The target is a peptidase metallopeptidase domain-containing protein from Orbiliaceae.

Target sequence: MSNPRATYLQKKSPTLLCGGNRAHSYRLRYARRQEQEVDDLRDGITSWFTDRPIRWKLYNTIQGFEMSTMETIITKALNKWSAVSNLTFEKAAEGADRDDIELKIEVAGPDVLDPEFPAQSDGSWIAANASWGPGIASRWVPVEKTVYSGYVKFNNTSTGPNNWNVNQIHNVFLHEVGHALGLGHTLTKDAIMARTMAGGGGNVDLDLKPEDIMRIQKYYNYQPTETRRARRKRYM

Starting minibinder sequence: DEDMKEDIEDVKEDFKEQFEELVEELREKFPELSEEEFQKFVKRLAENVAHNLEIQIENIKEKYEKLKKQ

A model of the two together, with the target as the first chain:
């Protein structure tokens, strides 16, 4: 085997880039303000329900990782958001109808390029993209009465990271699901919702920072010292 | 100040237009909904969008409050 570092360094130091709002139709349709110029820092206009779990499903995996490994990583990241909010998540049962899944998690590639993940001339990567808050579901679900849908998609094509590790998967997902929950980027360095991650996010398993916590709590009107009953009444 | 008020009015208009697009999309994707069910979802969406608009207005106010303290 040739030096794996030499192969890895064919690209410059990896940087996490969010796929931007162009990568999901809900955001483009909602970005009325002048050709999408500044919405990178805006939050979404919708929020998920908080009175029942958001059902999620992983549909495929990153090359080299078992589905169960990915699901463990996803669960860990989702638990970090749940720990500081009134959001709860539930992995869908195997075989669950796609129309019953609110948060759909998919992986692009490896064999087919994805136009949502163009190559970057500066050697950085668009590692993943996501919806920004829930959108309208693509299929009618009359019994469930849910019209909300969101997604996270990892870039496992040749334009994305070519040596994913478990820390990078976790940290990229932690960031992208923040978008799926409604948060935009922040200019605060080292926050999870910052536009880029140092070292491509692969060095350590990151946690939410104080700004990420304050933002999700404000977005979902969560009061850590109050009961859920009091919070639910204020929502009404 | 005038810049803050303009930013707030811009966000209000933007959210209204996006909400109207969501309502149109709901009708287009779910024509089978009864009028009663449709209005229930529209109300739920409206409440959700209004809450998020409140958050964005508060964020704008906090931004300008920080600028005044400098």
């Amino acid at each position: 085997m040739s030096n794996p570092r030499a192969t890895y360094l064919q690209k410059k130091s990896p940087t996490l880039l969010c796929g931007g709002n162009r990568a999901h139709s809900y955001r483009l349709r909602y970005a009325r303000r002048q050709e999408q110029e500044v919405d990178d820092l805006r939050d979404g206009i919708t929020s998920w329900f908080t009175d029942r779990p958001i059902r999620w499903k992983l549909y495929n995996t990153i090359q080299g990782f078992e589905m169960s490994t990915m699901e463990t990583i996803i669960t860990k990241a989702l638990n970090k958001w749940s720990a500081v909010s009134n959001l709860t998540f539930e992995k869908a049962a195997e075989g669950a109808d796609r129309d019953d899944i609110e948060l759909k998690i998919e992986v692009a590639g490896p064999d087919v390029l994805d136009p949502e993940f163009p190559a970057q001339s500066d050697g950085s990567w668009i590692a993943a993209n996501a919806s920004w808050g829930p959108g309208i579901a693509s299929r009618w679900v009359p019994v469930e009465k849910t019209v909300y849908s969101g997604y996270v998609k990892f870039n496992n094509t040749s334009t994305g990271p070519n040596n994913w590790n478990v820390n990078q998967i976790h940290n990229v997902f932690l960031h992208e699901v923040g978008h799926a929950l409604g948060l935009g980027h922040t200019l605060t360095k080292d926050a999870i919702m910052a536009r880029t991650m140092a070292g491509g996010g692969g060095n350590v398993d990151l946690d939410l920072k104080p700004e990420d916590i304050m933002r999700i709590q404000k977005y979902y009107n969560y009061q850590p010292t109050e009961t859920r009953r009091a919070r639910r009444k204020r929502y009404m | 100040d005038e810049d803050m008020k303009e930013d707030i009015e811009d966000v209000k208009e933007d959210f209204k237009e996006q909400f109207e697009e969501l309502v149109e999309e709901l009708r287009e994707k779910f024509p089978e909904l009864s009028e009663e069910e449709f209005q229930k979802f529209v109300k739920r969406l409206a409440e959700n969008v209004a809450h998020n608009l409140e958050i964005q207005i508060e964020n704008i106010k906090e931004k300008y409050e920080k600028l005044k303290k400098q």

All structures and changes in binding described here are computed predictions, not laboratory measurements.

The first mutant changes binder Leu22 to Val and Leu45 to Val. Leu22, on the first helix, rests against target Ile45 and Ile136, while Leu45, on the second, meets target Tyr148. The pair is predicted to be severely damaging. No reliable binding pose emerges. Valine is shorter and less suited to helices than leucine, which may explain the loss, though neither substitution is tested alone.

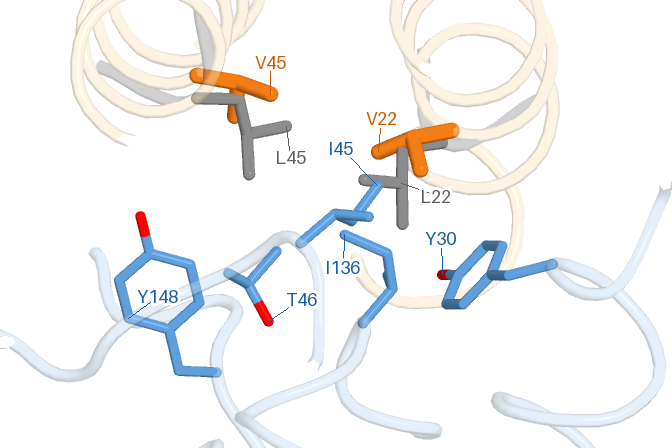
Leu22 to Val and Leu45 to Val are overlaid on the earlier pose near target Ile45, Ile136 and Tyr148, with old side chains gray, new ones orange and target residues blue. Dashes in these pictures mark polar contacts in a single prediction; a bond that most other predictions lack is treated as absent in the text.

The next mutant combines Leu26 to Met, Phe41 to Met and Asn48 to Phe. Leu26 and Phe41 touch target Val147, and Asn48 hydrogen-bonds to the backbone of target Ser47. This is a far poorer predicted binder, and its placement on the target is uncertain. Phenylalanine cannot supply that hydrogen bond, and the flexible methionines may also loosen the packing.

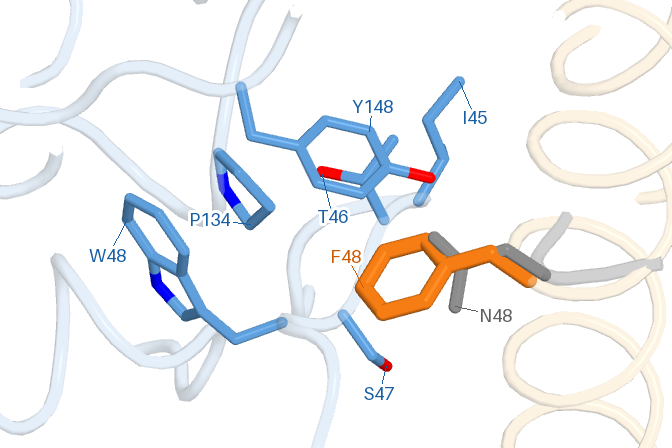
Asn48 to Phe is overlaid on the earlier pose near target Thr46, Ser47 and Tyr148.

Phe30 to Asn replaces a ring in the binder's loop that contacts target Ile136, Ala137, Arg139, Trp140 and Val147. The substitution is predicted to be tolerated, but brings no gain and is not kept. Asn30 lies against target Trp140 and hydrogen-bonds to its backbone, perhaps compensating for the lost packing.

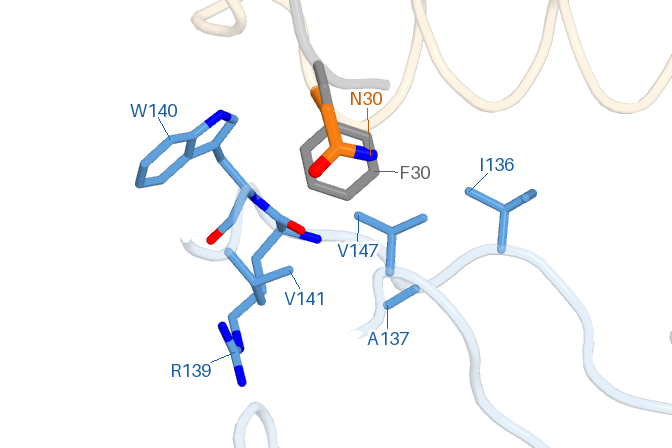
Phe30 to Asn is shown among target Ile136, Arg139, Trp140 and Val147.

Glu17 to Asp and Ile55 to Leu alter, respectively, a residue with no stable target contact and one that leans on target Lys218. Predicted binding is essentially unchanged, so the starting sequence remains the working design. Asp17 grazes target Arg29 and Leu55 meets target Tyr219, apparently exchanging one hydrophobic contact for a comparable one.

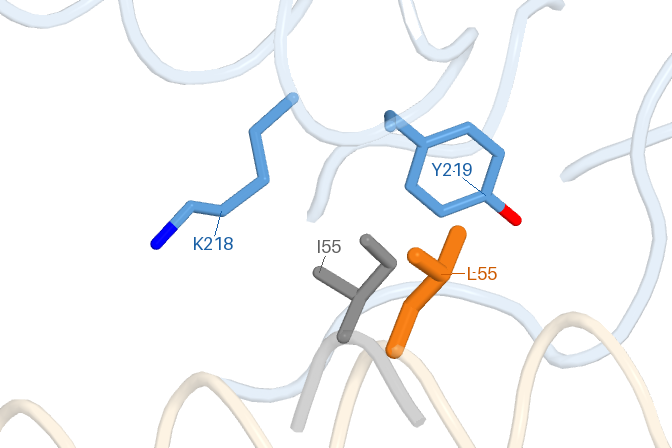
Ile55 to Leu is shown beside target Lys218 and Tyr219.

Asn48 to Gln lengthens the amide side chain that bonds to the backbone of target Ser47. The mutant is a better predicted binder and becomes the working design. Gln48 keeps the same bond and packing, while binder Leu45 loses its packing against target Tyr148. The contacts do not explain the gain, although glutamine's longer reach or greater preference for helices might.

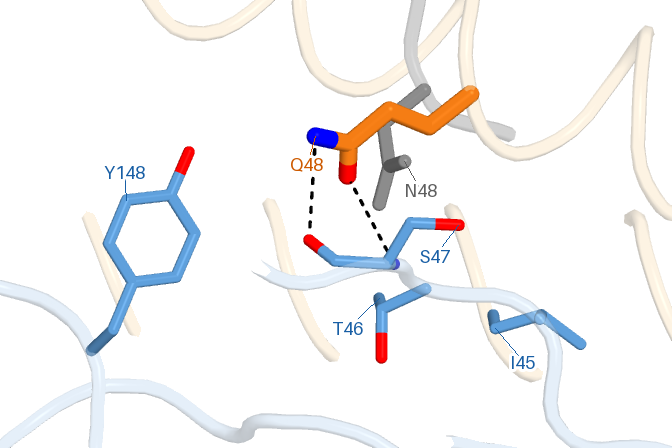
Asn48 to Gln is shown with target Thr46, Ser47 and Tyr148.

Lys40 to Glu and Arg44 to Glu reverse two charges on the second helix, where neither residue has a regular partner on the target. Together they are predicted to be advantageous, and both are carried forward. Glu44 hydrogen-bonds to target Tyr148 and forms salt bridges with target Arg228 and Arg231, whereas Glu40 only brushes target Thr227. Binder Asp10 also picks up a salt bridge to target Arg33. Negative charge probably suits the target's arginine-rich tail, though the two substitutions' contributions cannot be separated.

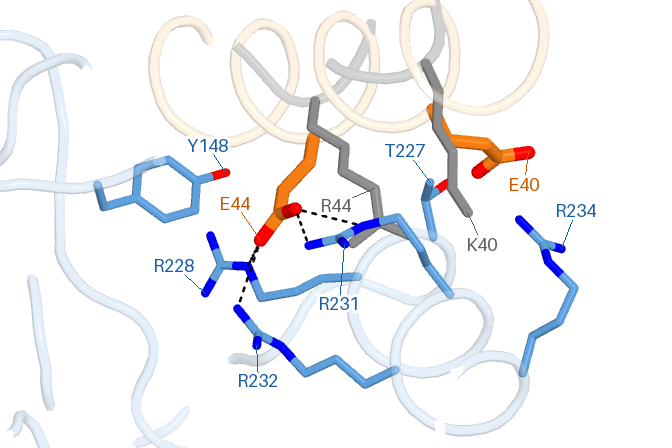
Lys40 to Glu and Arg44 to Glu are shown near target Tyr148, Thr227, Arg228 and Arg231.

Glu40 to Asn, Leu45 to Arg and Gln48 to Phe come next. Glu40 skims target Thr227, Leu45 lightly touches target Thr46, Ile136 and Tyr148, and Gln48 bonds to target Ser47. The result is a much poorer predicted binder. In a shifted pose, Asn40 has no lasting contact, Arg45 reaches target Thr46 and the Pro134 backbone, and Phe48 makes only glancing contacts. Both mutants carrying Phe48 fare badly, suggesting that the lost hydrogen bond matters, but both include other substitutions.

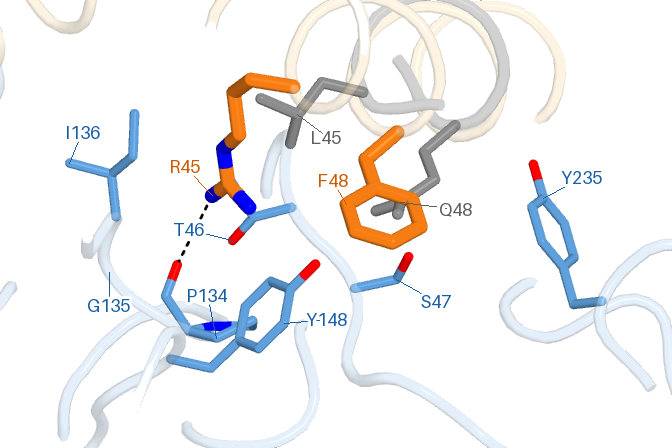
Leu45 to Arg and Gln48 to Phe are shown with target Thr46, Ser47, Pro134 and Tyr148.

Another mutant pairs Glu40 to Leu, at the faint contact with target Thr227, with Asn59 to His, at a hydrogen bond to target Lys218. The combination is predicted to be damaging. Leu40 finds no partner, His59 bonds to target Asp43 instead, and the binder moves, separating its Lys29 from target Ala137. The switch of partner or the loss of negative charge could be responsible.

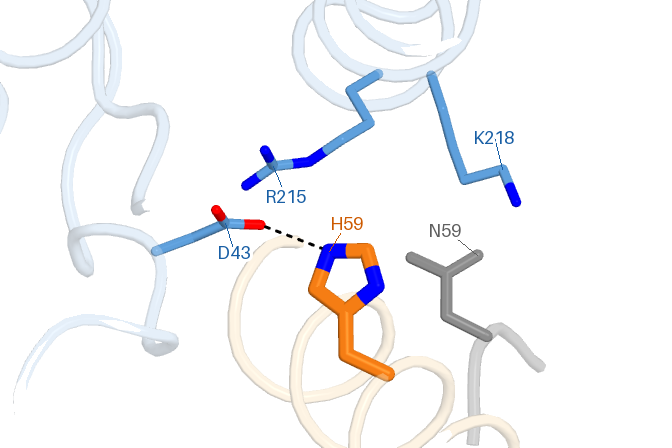
Asn59 to His is shown near target Asp43, Arg215 and Lys218.

Glu17 to Phe, Leu45 to Met and Val49 to Thr involve both helices. In the working design, Glu17 forms a salt bridge with target Arg29, Leu45 sits loosely by target Thr46, Ile136 and Tyr148, and Val49 presses on target Ile45. The predicted damage is large. The pose changes, Phe17 does not engage the target, and Met45 and Thr49 scarcely reach it. Losing a salt bridge while placing a polar group beside target Ile45 is a plausible cause.

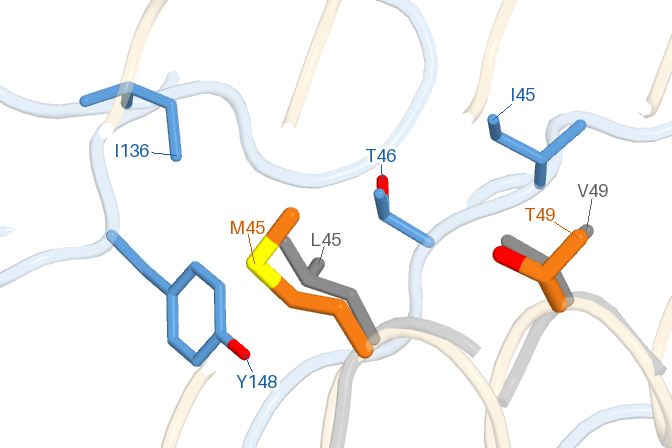
Leu45 to Met and Val49 to Thr are shown with target Ile45, Thr46, Ile136 and Tyr148.

Glu25 to Arg changes a residue lying against target Ile136, and the accompanying Glu36 to Asp changes one with no consistent contact. They are predicted to be tolerated, and the working design stands. Despite a shift in pose, Arg25 still meets target Ile136 and Asp36 remains free. That contact probably relies on the side chain's carbon stem more than its charge.

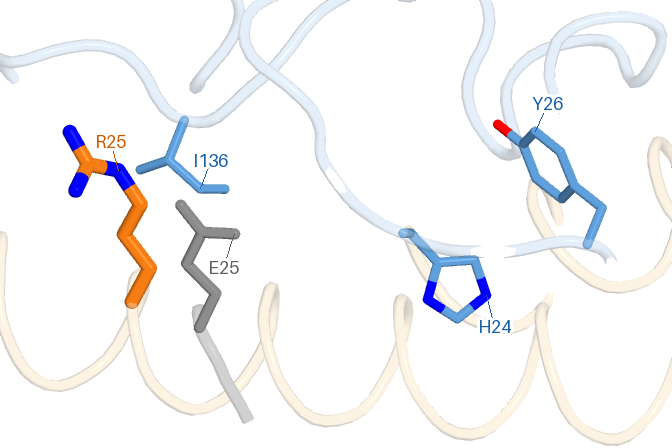
Glu25 to Arg is shown near target His24, Tyr26 and Ile136.

Leu45 to Phe enlarges the loosely seated leucine near target Tyr148, while Gln56 to Ala trims a side chain bonded to the backbone of target Asp43 and Gly44. This mutant is neither a better nor a poorer predicted binder and is set aside. Phe45 fits against target Ile136, Val147 and Tyr148, and Ala56 loses contact. Added packing may offset the missing bonds, or both changes may matter little.

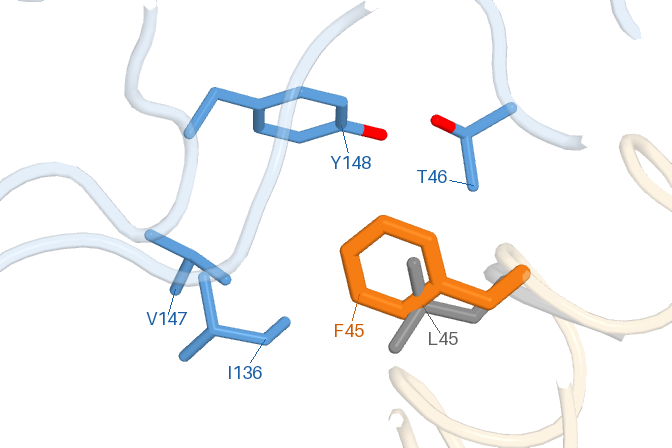
Leu45 to Phe is shown among target Thr46, Ile136, Val147 and Tyr148.

Val11 to Met extends a side chain that touches target Arg42. The predicted effect is neutral, and valine stays. Met11 also reaches target Tyr26, and as the pose shifts, binder Asp3 replaces Asp10 in the salt bridge to target Arg33. The contacts seem to be rearranged without net benefit.

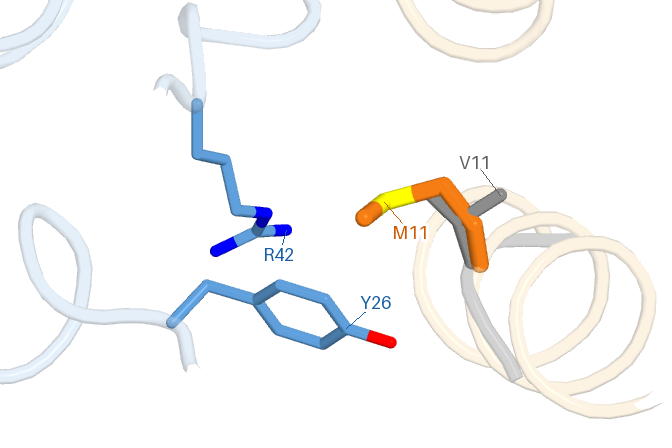
Val11 to Met is shown beside target Tyr26 and Arg42, with the old binder overlaid on the new pose.

Glu13 to Asp comes with Glu32 to Arg. Glu13 has no settled target contact, while Glu32, in the loop, rests on target Val143. The mutant is a poorer predicted binder. Neither new residue holds a contact, and binder Asp10 loses its salt bridge to target Arg33. Arg32 may be repelled by nearby target Arg139, and aspartate may weaken the first helix.

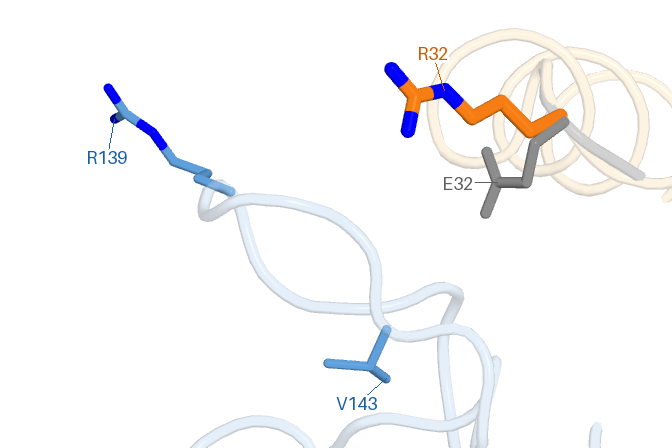
Glu32 to Arg is shown with target Arg139 and Val143.

Met4 to Gln, Ile55 to Leu and Lys63 to Ile are made together. Of the old residues, only Ile55 consistently touches the target, at Lys218 and Tyr219. The set is predicted to be advantageous and enters the working design. Gln4 stays free, Leu55 keeps the same partners, and Ile63 nestles against target Leu28, Leu41 and Leu187. The pose also adjusts, bringing binder Asp3 and Glu6 to target Arg29. The new hydrophobic cluster is the likeliest explanation, since Leu55 appeared earlier in a neutral mutant, but Ile63 is not tested alone.

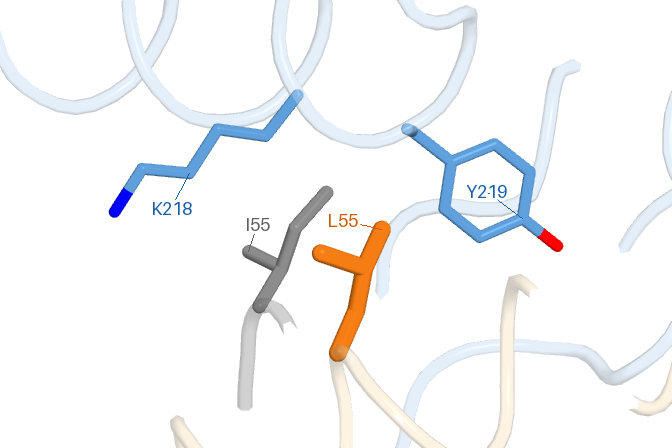
Ile55 to Leu is shown next to target Lys218 and Tyr219.

Asn52 to Tyr replaces a small amide that hydrogen-bonds to target Ser47, Tyr219 and the backbone of target Ile45. This single substitution is predicted to be highly damaging. The mutant has no dependable pose, probably because the bulky ring can neither fit the space nor reproduce those bonds.

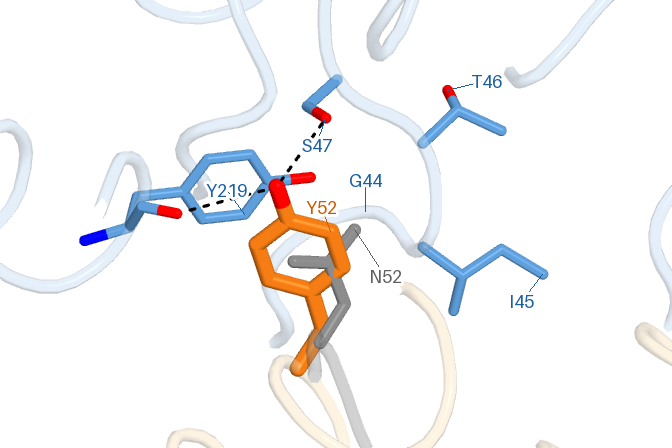
Asn52 to Tyr is shown among target Ile45, Thr46, Ser47 and Tyr219.

The best design therefore carries Met4 to Gln, Lys40 to Glu, Arg44 to Glu, Asn48 to Gln, Ile55 to Leu and Lys63 to Ile. It is a far better predicted binder than the start, with a confidently modelled interface.

Final sequence: DEDQKEDIEDVKEDFKEQFEELVEELREKFPELSEEEFQEFVKELAEQVAHNLELQIENIKEIYEKLKKQ

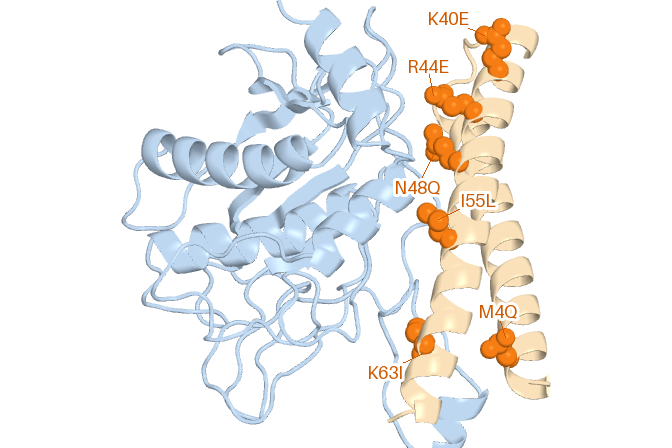
The whole final complex is shown with the target pale blue, the binder pale orange and the substituted side chains as orange spheres.

The predictions favor a binder that meets the target loop from Ile45 to Ser47 with amides, namely Asn52 and Gln48, and surrounds target Ile45 with hydrophobic Phe15, Leu22 and Val49. They also favor a hydrophobic residue at binder position 63, facing target Leu28, Leu41 and Leu187, and glutamates at positions 40 and 44, though both preferences rest on combined substitutions. In the final complex, Glu44 retains its bond to target Tyr148 but not its salt bridges. Binder positions 11, 25, 30 and 55 allow some variation, and position 45 accepts phenylalanine, at least alongside Ala56.

The clearest thing to avoid is tyrosine at binder position 52. With less certainty about individual blame, the predictions also argue against phenylalanine at 48, valines at 22 and 45, threonine at 49, histidine at 59 and arginine at 32.